# Tuning a nanobody against an ArsR/SmtB regulator

The target is a metalloregulator ArsR/SmtB family transcription factor.

Target sequence: MDSPQTLQRLHADELPAVDGPASAGDEACCEPSAQPSLDAYEAQVRASVFKALADPNRLRLLSIVKSADGGEACVCDLTEPLDLGQPTVSHHLKILVDAGLLHREKRGTWAYYSLVPGAIERTSGLLETL

Starting nanobody: QVQLAETGGGLVQPGGARTLSCAASESISDLFAMGWYRQAPGKPRELVAEISRRGRTNYGDSLKGRFTISRDNAANTVNLQMNNLAPEDTALYYCNALEYPDNVLRSYWGQGTQVTVSS

Predicted complex (target, then binder):
């Protein structure tokens, strides 16, 4: 009763340097983990960072700040490209600040935003070290 | 209000080794994570290594397994063992700590300790 012979399987995904042969054999049952499992508190913190990224406007804001001359952008420079009201942009920026991705500095009546040093690299690591 | 103090920097010959230590003003068992970043002149600060309170580690992409981060709960320090150092590792090394109070991820930094690799 198992005749799925016409299924097209494409497995051209082997990355020799990344797939190290030891990894392929280590998925056998009972292989001890190289790191302790993720506890509930760490999972909560990581999830909050990922939730902050799960929005098209917030990704766009991060991209703008990341590419800004001098490494920072004022709220006015962030509002114009998104075609959103400033209260909406400020809300998104607060979410990114609370997630440890942006740093906010007030200068006079304006706020300036910059990437927290190492935040992008750290955020990538949160997914890689599950 | 976490205060961090780095030690262990200095001059080292290529191929040499060095251990950096970071002492924290609060119990490291209560922090989400601690780690090391570095910044060479004219470059952005980059992740070197991070260790969570349960010992999960994360390393920067270009370190080739030469660096090892560890925790010493008795001394309340986080340490970075650096091996086979090269001139490209010359940088100001910063200790970092992360807290998560009230759903806000907060980052604290030390003043940094200089590591210079030269013949």
């Amino acid at each position: 009763m198992d005749s799925p012979q016409t299924l097209q399987r494409l497995h051209a995904d082997e990355l020799p340097a990344v797939d190290g042969p030891a990894s392929a054999g280590d998925e056998a049952c009972c292989e001890p983990s190289a790191q302790p499992s993720l506890d509930a508190y760490e999972a909560q913190v990581r999830a909050s960072v990922f939730k902050a990224l799960a929005d098209p406007n917030r990704l766009r804001l991060l991209s703008i700040v990341k590419s800004a001359d001098g490494g920072e952008a004022c709220v006015c420079d962030l509002t114009e490209p998104l075609d959103l009201g400033q209260p909406t942009v400020s809300h998104h920026l607060k979410i990114l600040v609370d997630a440890g991705l942006l740093h906010r500095e007030k200068r006079g009546t304006w706020a300036y935003y910059s990437l927290v040093p190492g935040a992008i690299e750290r955020t990538s690591g949160l997914l890689e070290t599950l | 209000q976490v205060q961090l103090a780095e030690t262990g920097g200095g001059l080292v010959q290529p191929g040499g080794a060095r251990t950096l230590s970071c002492a924290a003003s609060e119990s490291i068992s209560d922090l989400f994570a601690m780690g090391w970043y570095r910044q060479a002149p004219g470059k952005p600060r980059e992740l070197v290594a991070e260790i969570s309170r349960r010992g999960r580690t994360n390393y920067g992409d270009s370190l080739k397994g030469r660096f090892t981060i560890s925790r010493d709960n008795a001394a309340n320090t986080v340490n970075l063992q650096m091996n086979n150092l090269a001139p490209e590792d010359t940088a100001l090394y910063y200790c970092n700590a992360l807290e998560y109070p009230d759903n806000v991820l907060r980052s604290y930094w030390g003043q940094g300790t200089q590591v210079t690799v030269s013949s």

However plausible, the structures and binding effects described here are computed, not measured.

## Round 1: R54M/T57N

The starting nanobody is our first template, the design to beat. In its CDR2 loop (numbering is sequential along each chain), Arg54 rests against target Asp39, and Thr57 hydrogen-bonds to target Gln35 through both backbone and side chain. True or false: R54M/T57N would outperform the template.

Prediction: False, the two would roughly tie, so the template stays.

Met54 touches target Pro36, Asp39 and Glu42, while Asn57 keeps only the backbone bond. Gains and losses may cancel.

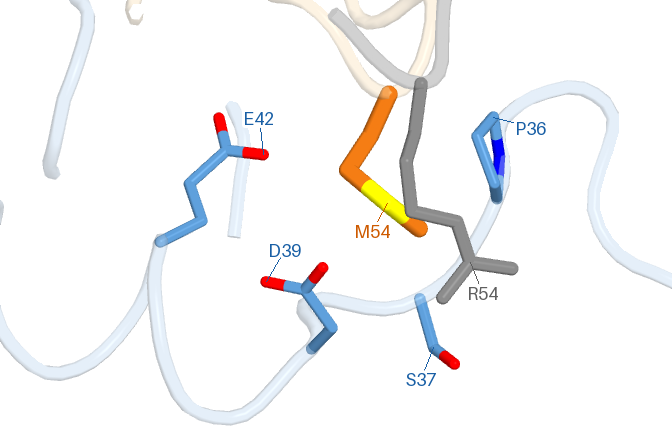
R54M near target Pro36, Asp39 and Glu42, with the old side chain gray, the new one orange and target residues blue. Only one of the repeated predictions is pictured each time, with dashes for its possible hydrogen bonds; the text follows the consensus of the predictions, so the two can differ.

## Round 2: V104Y

Val104, in CDR3, leans on target Asp98. Does V104Y retain less affinity than the template?

Prediction: Yes, it retains less.

Tyr104 finds no lasting contact, and the nanobody shifts on the target. The ring is probably too bulky for valine's place.

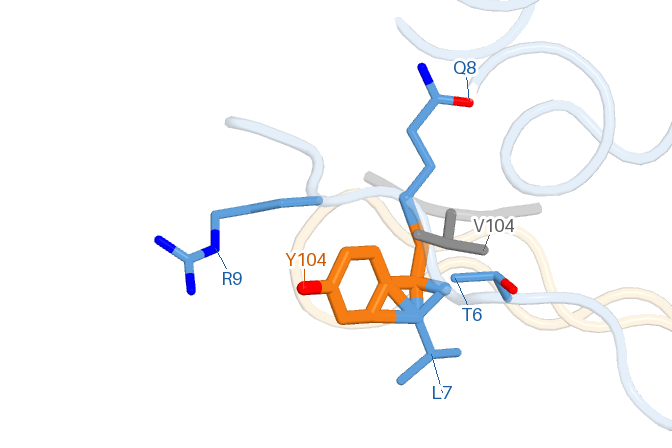
V104Y near target Thr6, Leu7, Gln8 and Arg9, with the old binder laid onto the new pose.

## Round 3: Y100H/V104P

In CDR3, Tyr100 lies against target Val45 and hydrogen-bonds to target Ser48, while Val104 meets target Asp98. Would Y100H/V104P bind more weakly than the template, or more strongly?

Prediction: Far more weakly, most likely.

No reliable binding arrangement emerges. Proline may distort the loop, but neither mutation can be blamed alone.

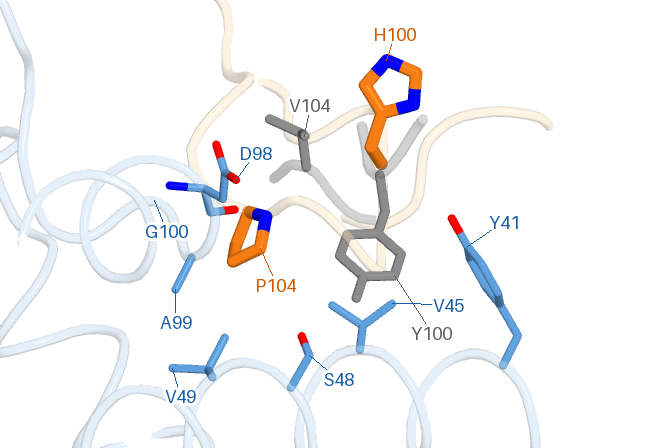
Y100H/V104P laid onto the template's pose, near target Val45, Ser48 and Asp98.

## Round 4: L105G

CDR3's Leu105 touches target Ala99 and Gly100, and its backbone hydrogen-bonds to that of target Asp98. True or false: L105G would outperform the template.

Prediction: False, it would fall far short.

The variant cannot be placed with confidence. Glycine could still make the backbone bond, so the likely losses are leucine's hydrophobic packing and its restraint on the loop.

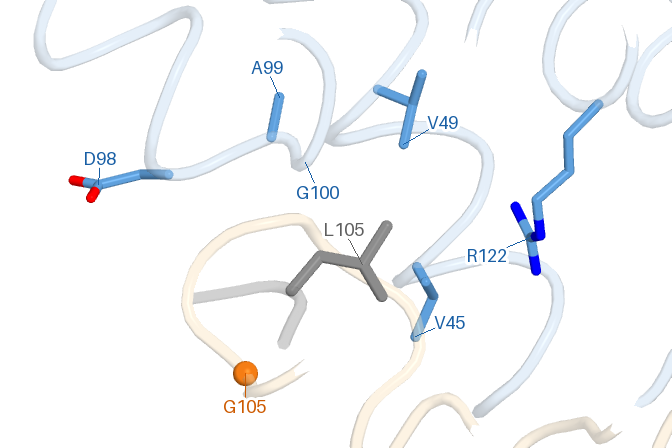
L105G laid onto the template's pose, near target Asp98, Ala99 and Gly100.

## Round 5: V104I

This mutation adds one carbon to the binder's Val104, which sits against target Asp98. Does V104I retain less affinity than the template?

Prediction: No, it retains about the same, and valine stays.

Ile104 keeps that contact, although binder Thr57 loses a hydrogen bond to target Gln35. Isoleucine branches like valine, which may explain why it is tolerated where tyrosine is not.

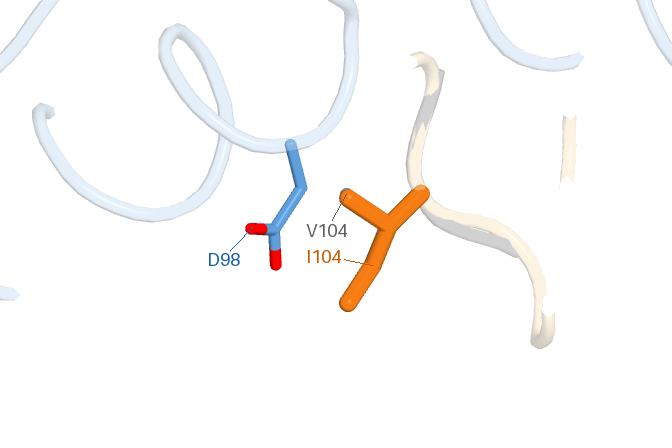
V104I beside target Asp98.

## Round 6: E50K/R53K

In CDR2, Glu50 forms a salt bridge with target Arg122, while Arg53 forms one with target Asp39 and touches target Tyr41. Would E50K/R53K bind more weakly than the template, or more strongly?

Prediction: Much more weakly, in all likelihood.

No dependable pose is found. Lys50 would face the positively charged target Arg122, making repulsion plausible, though R53K may also contribute.

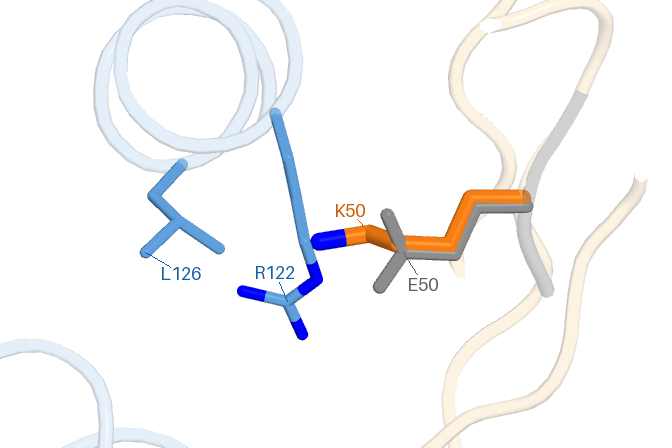
E50K laid onto the template's pose, near target Arg122 and Leu126.

## Round 7: R54N/L98G

The binder's Arg54 touches target Asp39, and Leu98 in CDR3 rests on target Arg122. True or false: R54N/L98G would outperform the template.

Prediction: False, it would underperform.

Asn54 touches target Pro36 and hydrogen-bonds to the backbone of target Ser37. Gly98 has no stable contact, and binder Phe32, Tyr37 and Asn58 lose packing. Removing leucine may leave a gap, but the two mutations' effects cannot be separated.

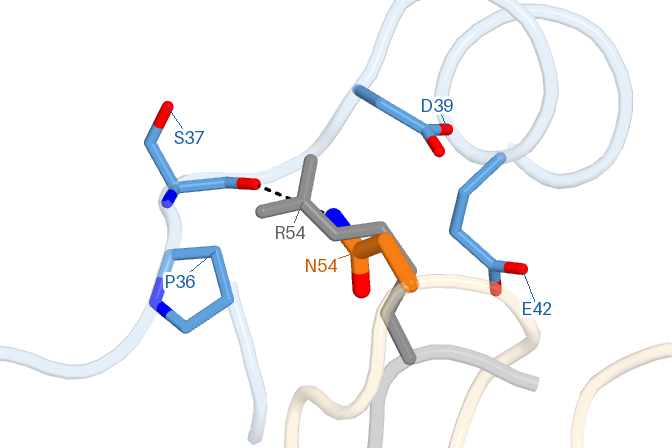
R54N near target Pro36, Ser37 and Asp39.

## Round 8: A33S/P101E

Neither Ala33 in CDR1 nor Pro101 in CDR3 consistently touches the target. Does A33S/P101E retain less affinity than the template?

Prediction: No, it holds more, and becomes the new template.

Ser33 and Glu101 make no lasting contact either. Binder Asp61 no longer lies near the like-charged target Glu128, but binder Tyr100 loses its hydrogen bond to target Ser48. These contacts do not clearly explain the gain; altered loop shape is one possibility.

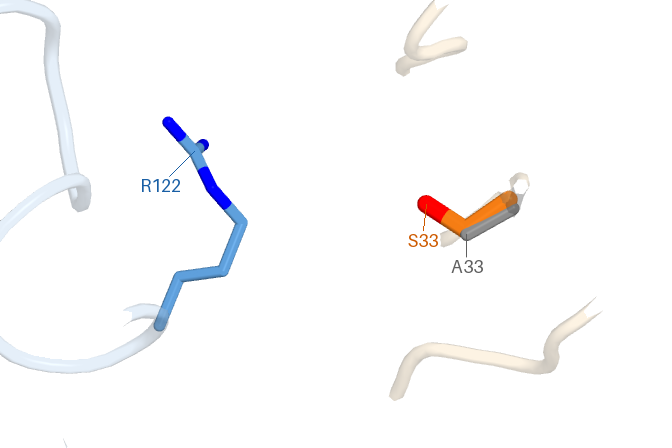
A33S near target Arg122.

## Round 9: R54N/L105F

In this template, Arg54 forms a salt bridge with target Asp39, while Leu105 touches target Ala99 and bonds to the backbone of target Asp98. Would R54N/L105F bind more weakly, or more strongly?

Prediction: Far more weakly, most likely.

Asn54 loses hold of the target. Phe105 keeps the backbone bond and reaches target Val45, Val49, Ala99 and Gly100, so wider contact is no guarantee of improvement. The lost salt bridge or crowding by the ring could be responsible.

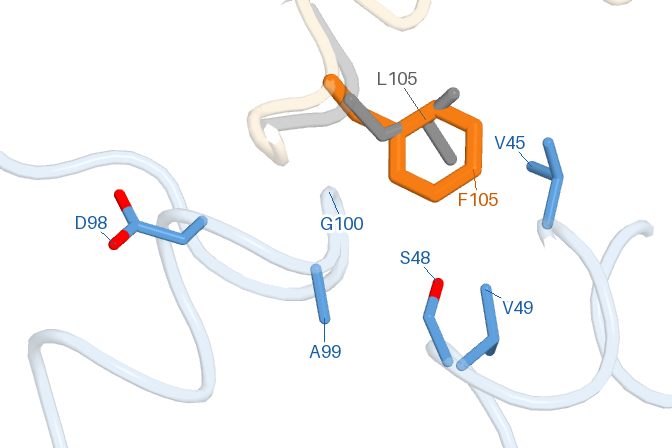
L105F among target Val45, Val49, Asp98, Ala99 and Gly100.

## Round 10: L105T/S107G

In CDR3, Leu105 engages target Asp98 and Ala99, while Ser107 only grazes target Val116. True or false: L105T/S107G would outperform the template.

Prediction: False, it would underperform by a wide margin.

Thr105 touches target Val49 and Ala99 and makes backbone bonds with target Asp98 and Gly100; Gly107 has no regular partner. The nanobody's framework residues Tyr37, Leu47 and Trp109 lose contacts, suggesting that the altered loop unsettles the neighboring interface.

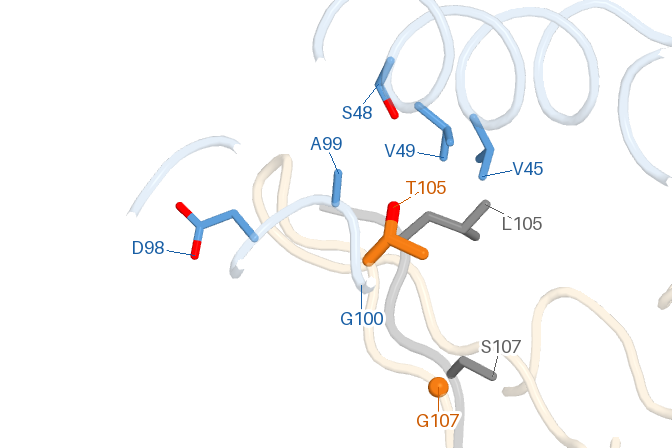
L105T/S107G near target Val49, Asp98, Ala99 and Gly100, with the old binder laid onto the new pose.

## Round 11: Y100E

The template's Tyr100 lies against target Val45. Does Y100E retain less affinity?

Prediction: Yes, it retains far less.

Glu100 touches target Tyr41 and Val45 and hydrogen-bonds to the former. The pose shifts, and binder Arg53 loses its contact with target Tyr41. A negative charge may be costly against this largely nonpolar patch.

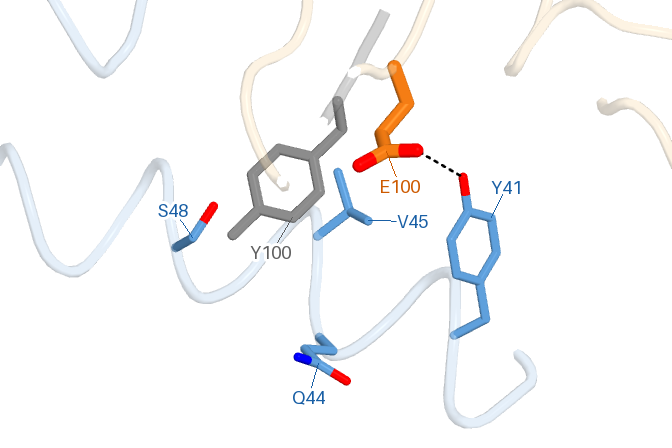
Y100E near target Tyr41, Gln44 and Val45.

## Round 12: Y100G

Here the binder's Tyr100, resting on target Val45, loses its side chain altogether. Would Y100G bind more weakly than the template, or more strongly?

Prediction: More strongly, most likely. Y100G joins A33S/P101E in the template.

The backbone of Gly100 hydrogen-bonds to target Tyr41, and the nanobody repositions. Its Phe32 reaches target Arg46, and its Tyr37 and Leu47 trade earlier partners for target Pro117. Glycine may permit a fit that larger residues obstruct.

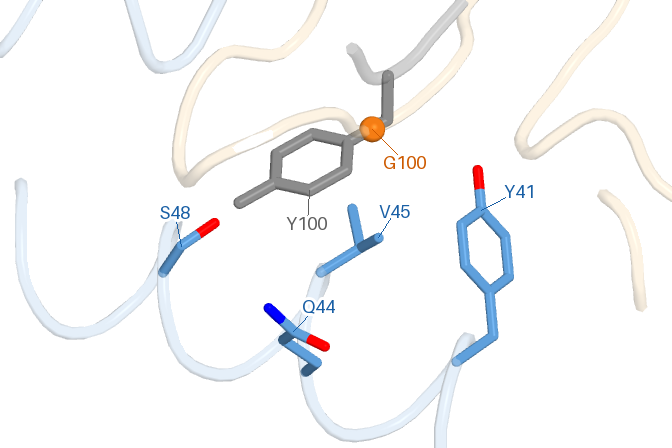
Y100G near target Tyr41, Gln44 and Val45.

## Round 13: V104I

In the new pose, binder Val104 still meets target Asp98. True or false: V104I would now outperform the template.

Prediction: False, the two would be about level, so valine stays.

Ile104 preserves the contact, while binder Arg53 loses its packing against target Glu42. Again the extra carbon appears to add little.

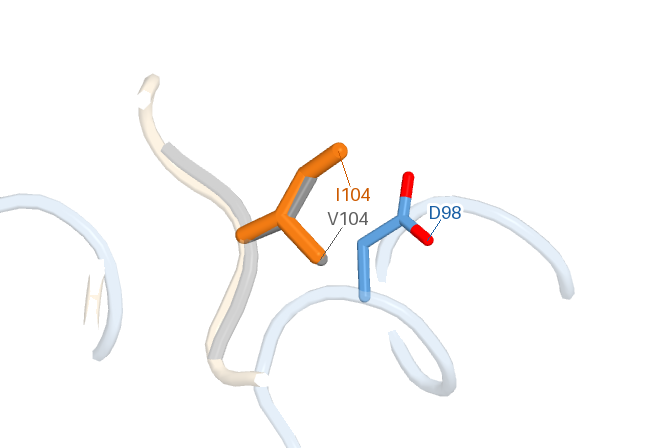
V104I next to target Asp98.

## Round 14: M34V

Met34, in CDR1, has no lasting contact with the target. Does M34V retain less affinity than the template?

Prediction: No, it retains roughly the same, and the template is unchanged.

Val34 also stays off the target, and binder Arg53 loses packing against target Glu42. This position usually faces a nanobody's core, where another hydrophobic residue may serve.

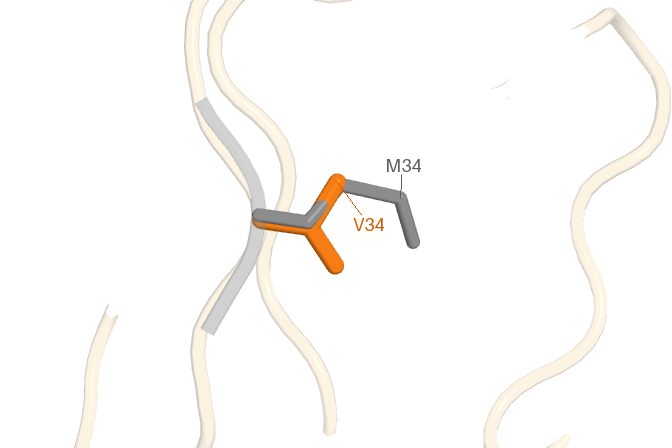
M34V, with no target residue close enough to be drawn.

## Round 15: E99R/V104I

In CDR3, Glu99 just brushes target Tyr41, and Val104 touches target Asp98. Would E99R/V104I bind more weakly than the template, or more strongly?

Prediction: Probably neither; they are roughly equal, and the template stands.

Arg99 and Ile104 keep those contacts, while binder Asn103 switches from packing to hydrogen bonding with target Ser48. Binder position 99 seems too peripheral for its charge to matter much.

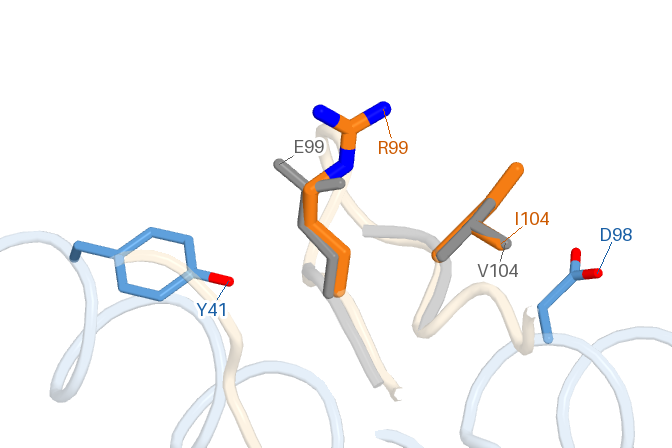
E99R/V104I near target Tyr41 and Asp98.

## Round 16: F32L/R53K

CDR1's Phe32 nestles among target Glu42, Val45, Arg46 and Leu126. Binder Arg53 forms salt bridges with target Asp39 and Glu42 and leans on target Tyr41. True or false: F32L/R53K would outperform the template.

Prediction: False, it would underperform.

The pose moves, leaving Leu32 against target Tyr41 and Lys53 without a stable partner. Leucine lacks the broad ring and lysine lacks arginine's flat, hydrogen-bonding tip; either difference could matter.

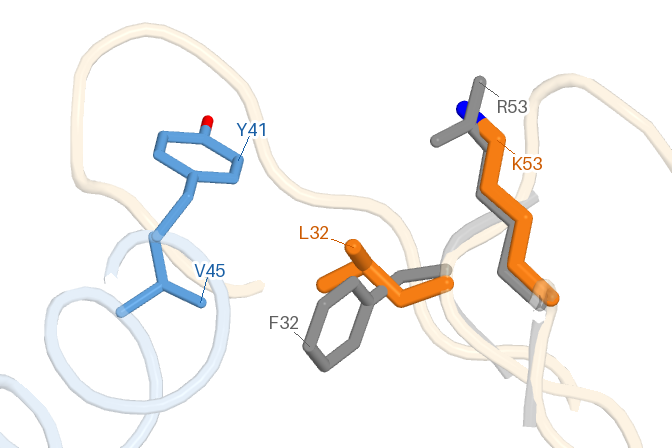
F32L/R53K near target Tyr41 and Val45, with the old binder laid onto the new pose.

## Round 17: R53G

Now the binder's Arg53, partner of target Asp39, Tyr41 and Glu42, changes alone. Does R53G retain less affinity than the template?

Prediction: Yes, much less.

Gly53 holds none of those contacts, the pose shifts, and binder Glu50 loses its salt bridge with target Arg122. The arginine probably anchors the nanobody at this acidic patch.

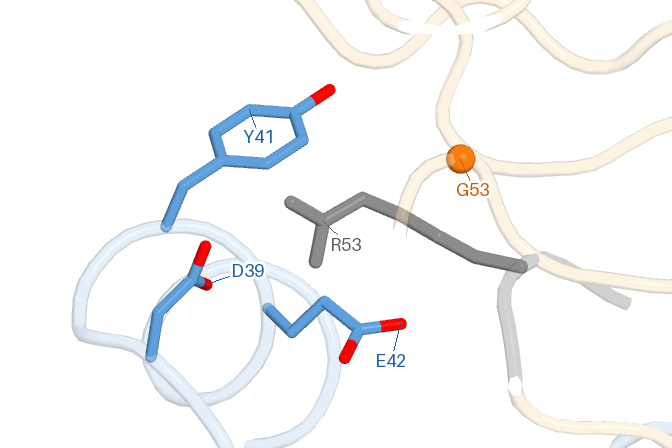
R53G near target Asp39, Tyr41 and Glu42.

## Round 18: R56P/L98F

CDR2's Arg56 forms a salt bridge with target Glu128, hydrogen-bonds to the backbone of target Glu121, and touches target Gly125 and Thr129. Binder Leu98 rests on target Arg122. Would R56P/L98F bind more weakly than the template, or more strongly?

Prediction: Far more weakly, most likely.

Phe98 still meets target Arg122, but Pro56 merely grazes target Thr129, and binder Arg54 loses its hydrogen bonds to target Gln35. Losing Arg56's grip on the target helix is the likelier cause, though the larger Phe98 may contribute.

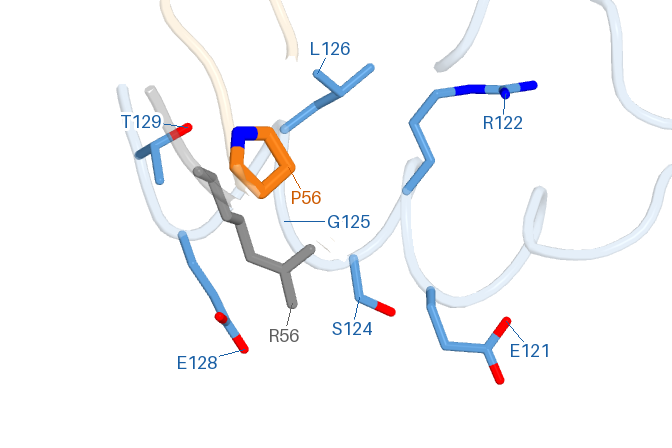
R56P near target Glu121, Gly125, Glu128 and Thr129.

## What this target wants from a binder

The best design is A33S/Y100G/P101E, predicted to bind far better than the starting nanobody, with a confidently modelled interface.

Final sequence: QVQLAETGGGLVQPGGARTLSCAASESISDLFSMGWYRQAPGKPRELVAEISRRGRTNYGDSLKGRFTISRDNAANTVNLQMNNLAPEDTALYYCNALEGEDNVLRSYWGQGTQVTVSS

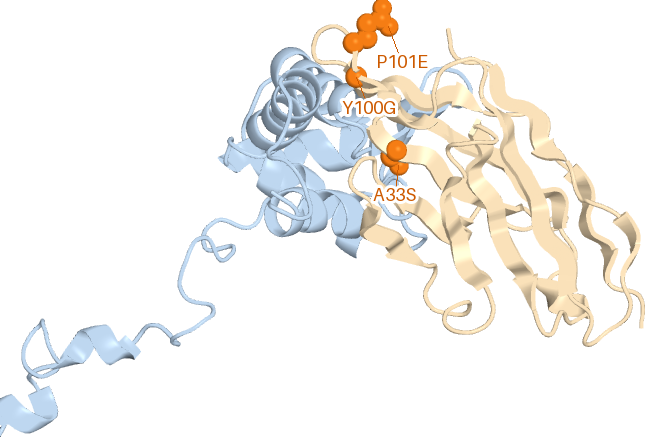
The final complex, with the target pale blue, the binder pale orange and side chains that differ from the start as orange spheres.

The predictions favor complementary charges in CDR2: Arg53 facing target Asp39 and Glu42, Glu50 facing target Arg122, and Arg56 facing target Glu128. Of these, only Arg53 is tested alone. Binder Arg54 adds hydrogen bonds around target Gln35 and Pro36.

They also favor well-sized hydrophobic side chains on the binder: Leu105 by target Ala99 and Gly100, and valine or isoleucine at 104 by target Asp98. Paired mutations suggest keeping Phe32 and Leu98 too. At binder position 100, glycine does best, offering its backbone to target Tyr41. The binder's Ser33 and Glu101 help as a pair, for unclear reasons.

The predictions argue against glycine at binder positions 53 or 105, glutamate at 100 and tyrosine at 104, and, less directly, against lysine at 50 and proline at 56 or 104.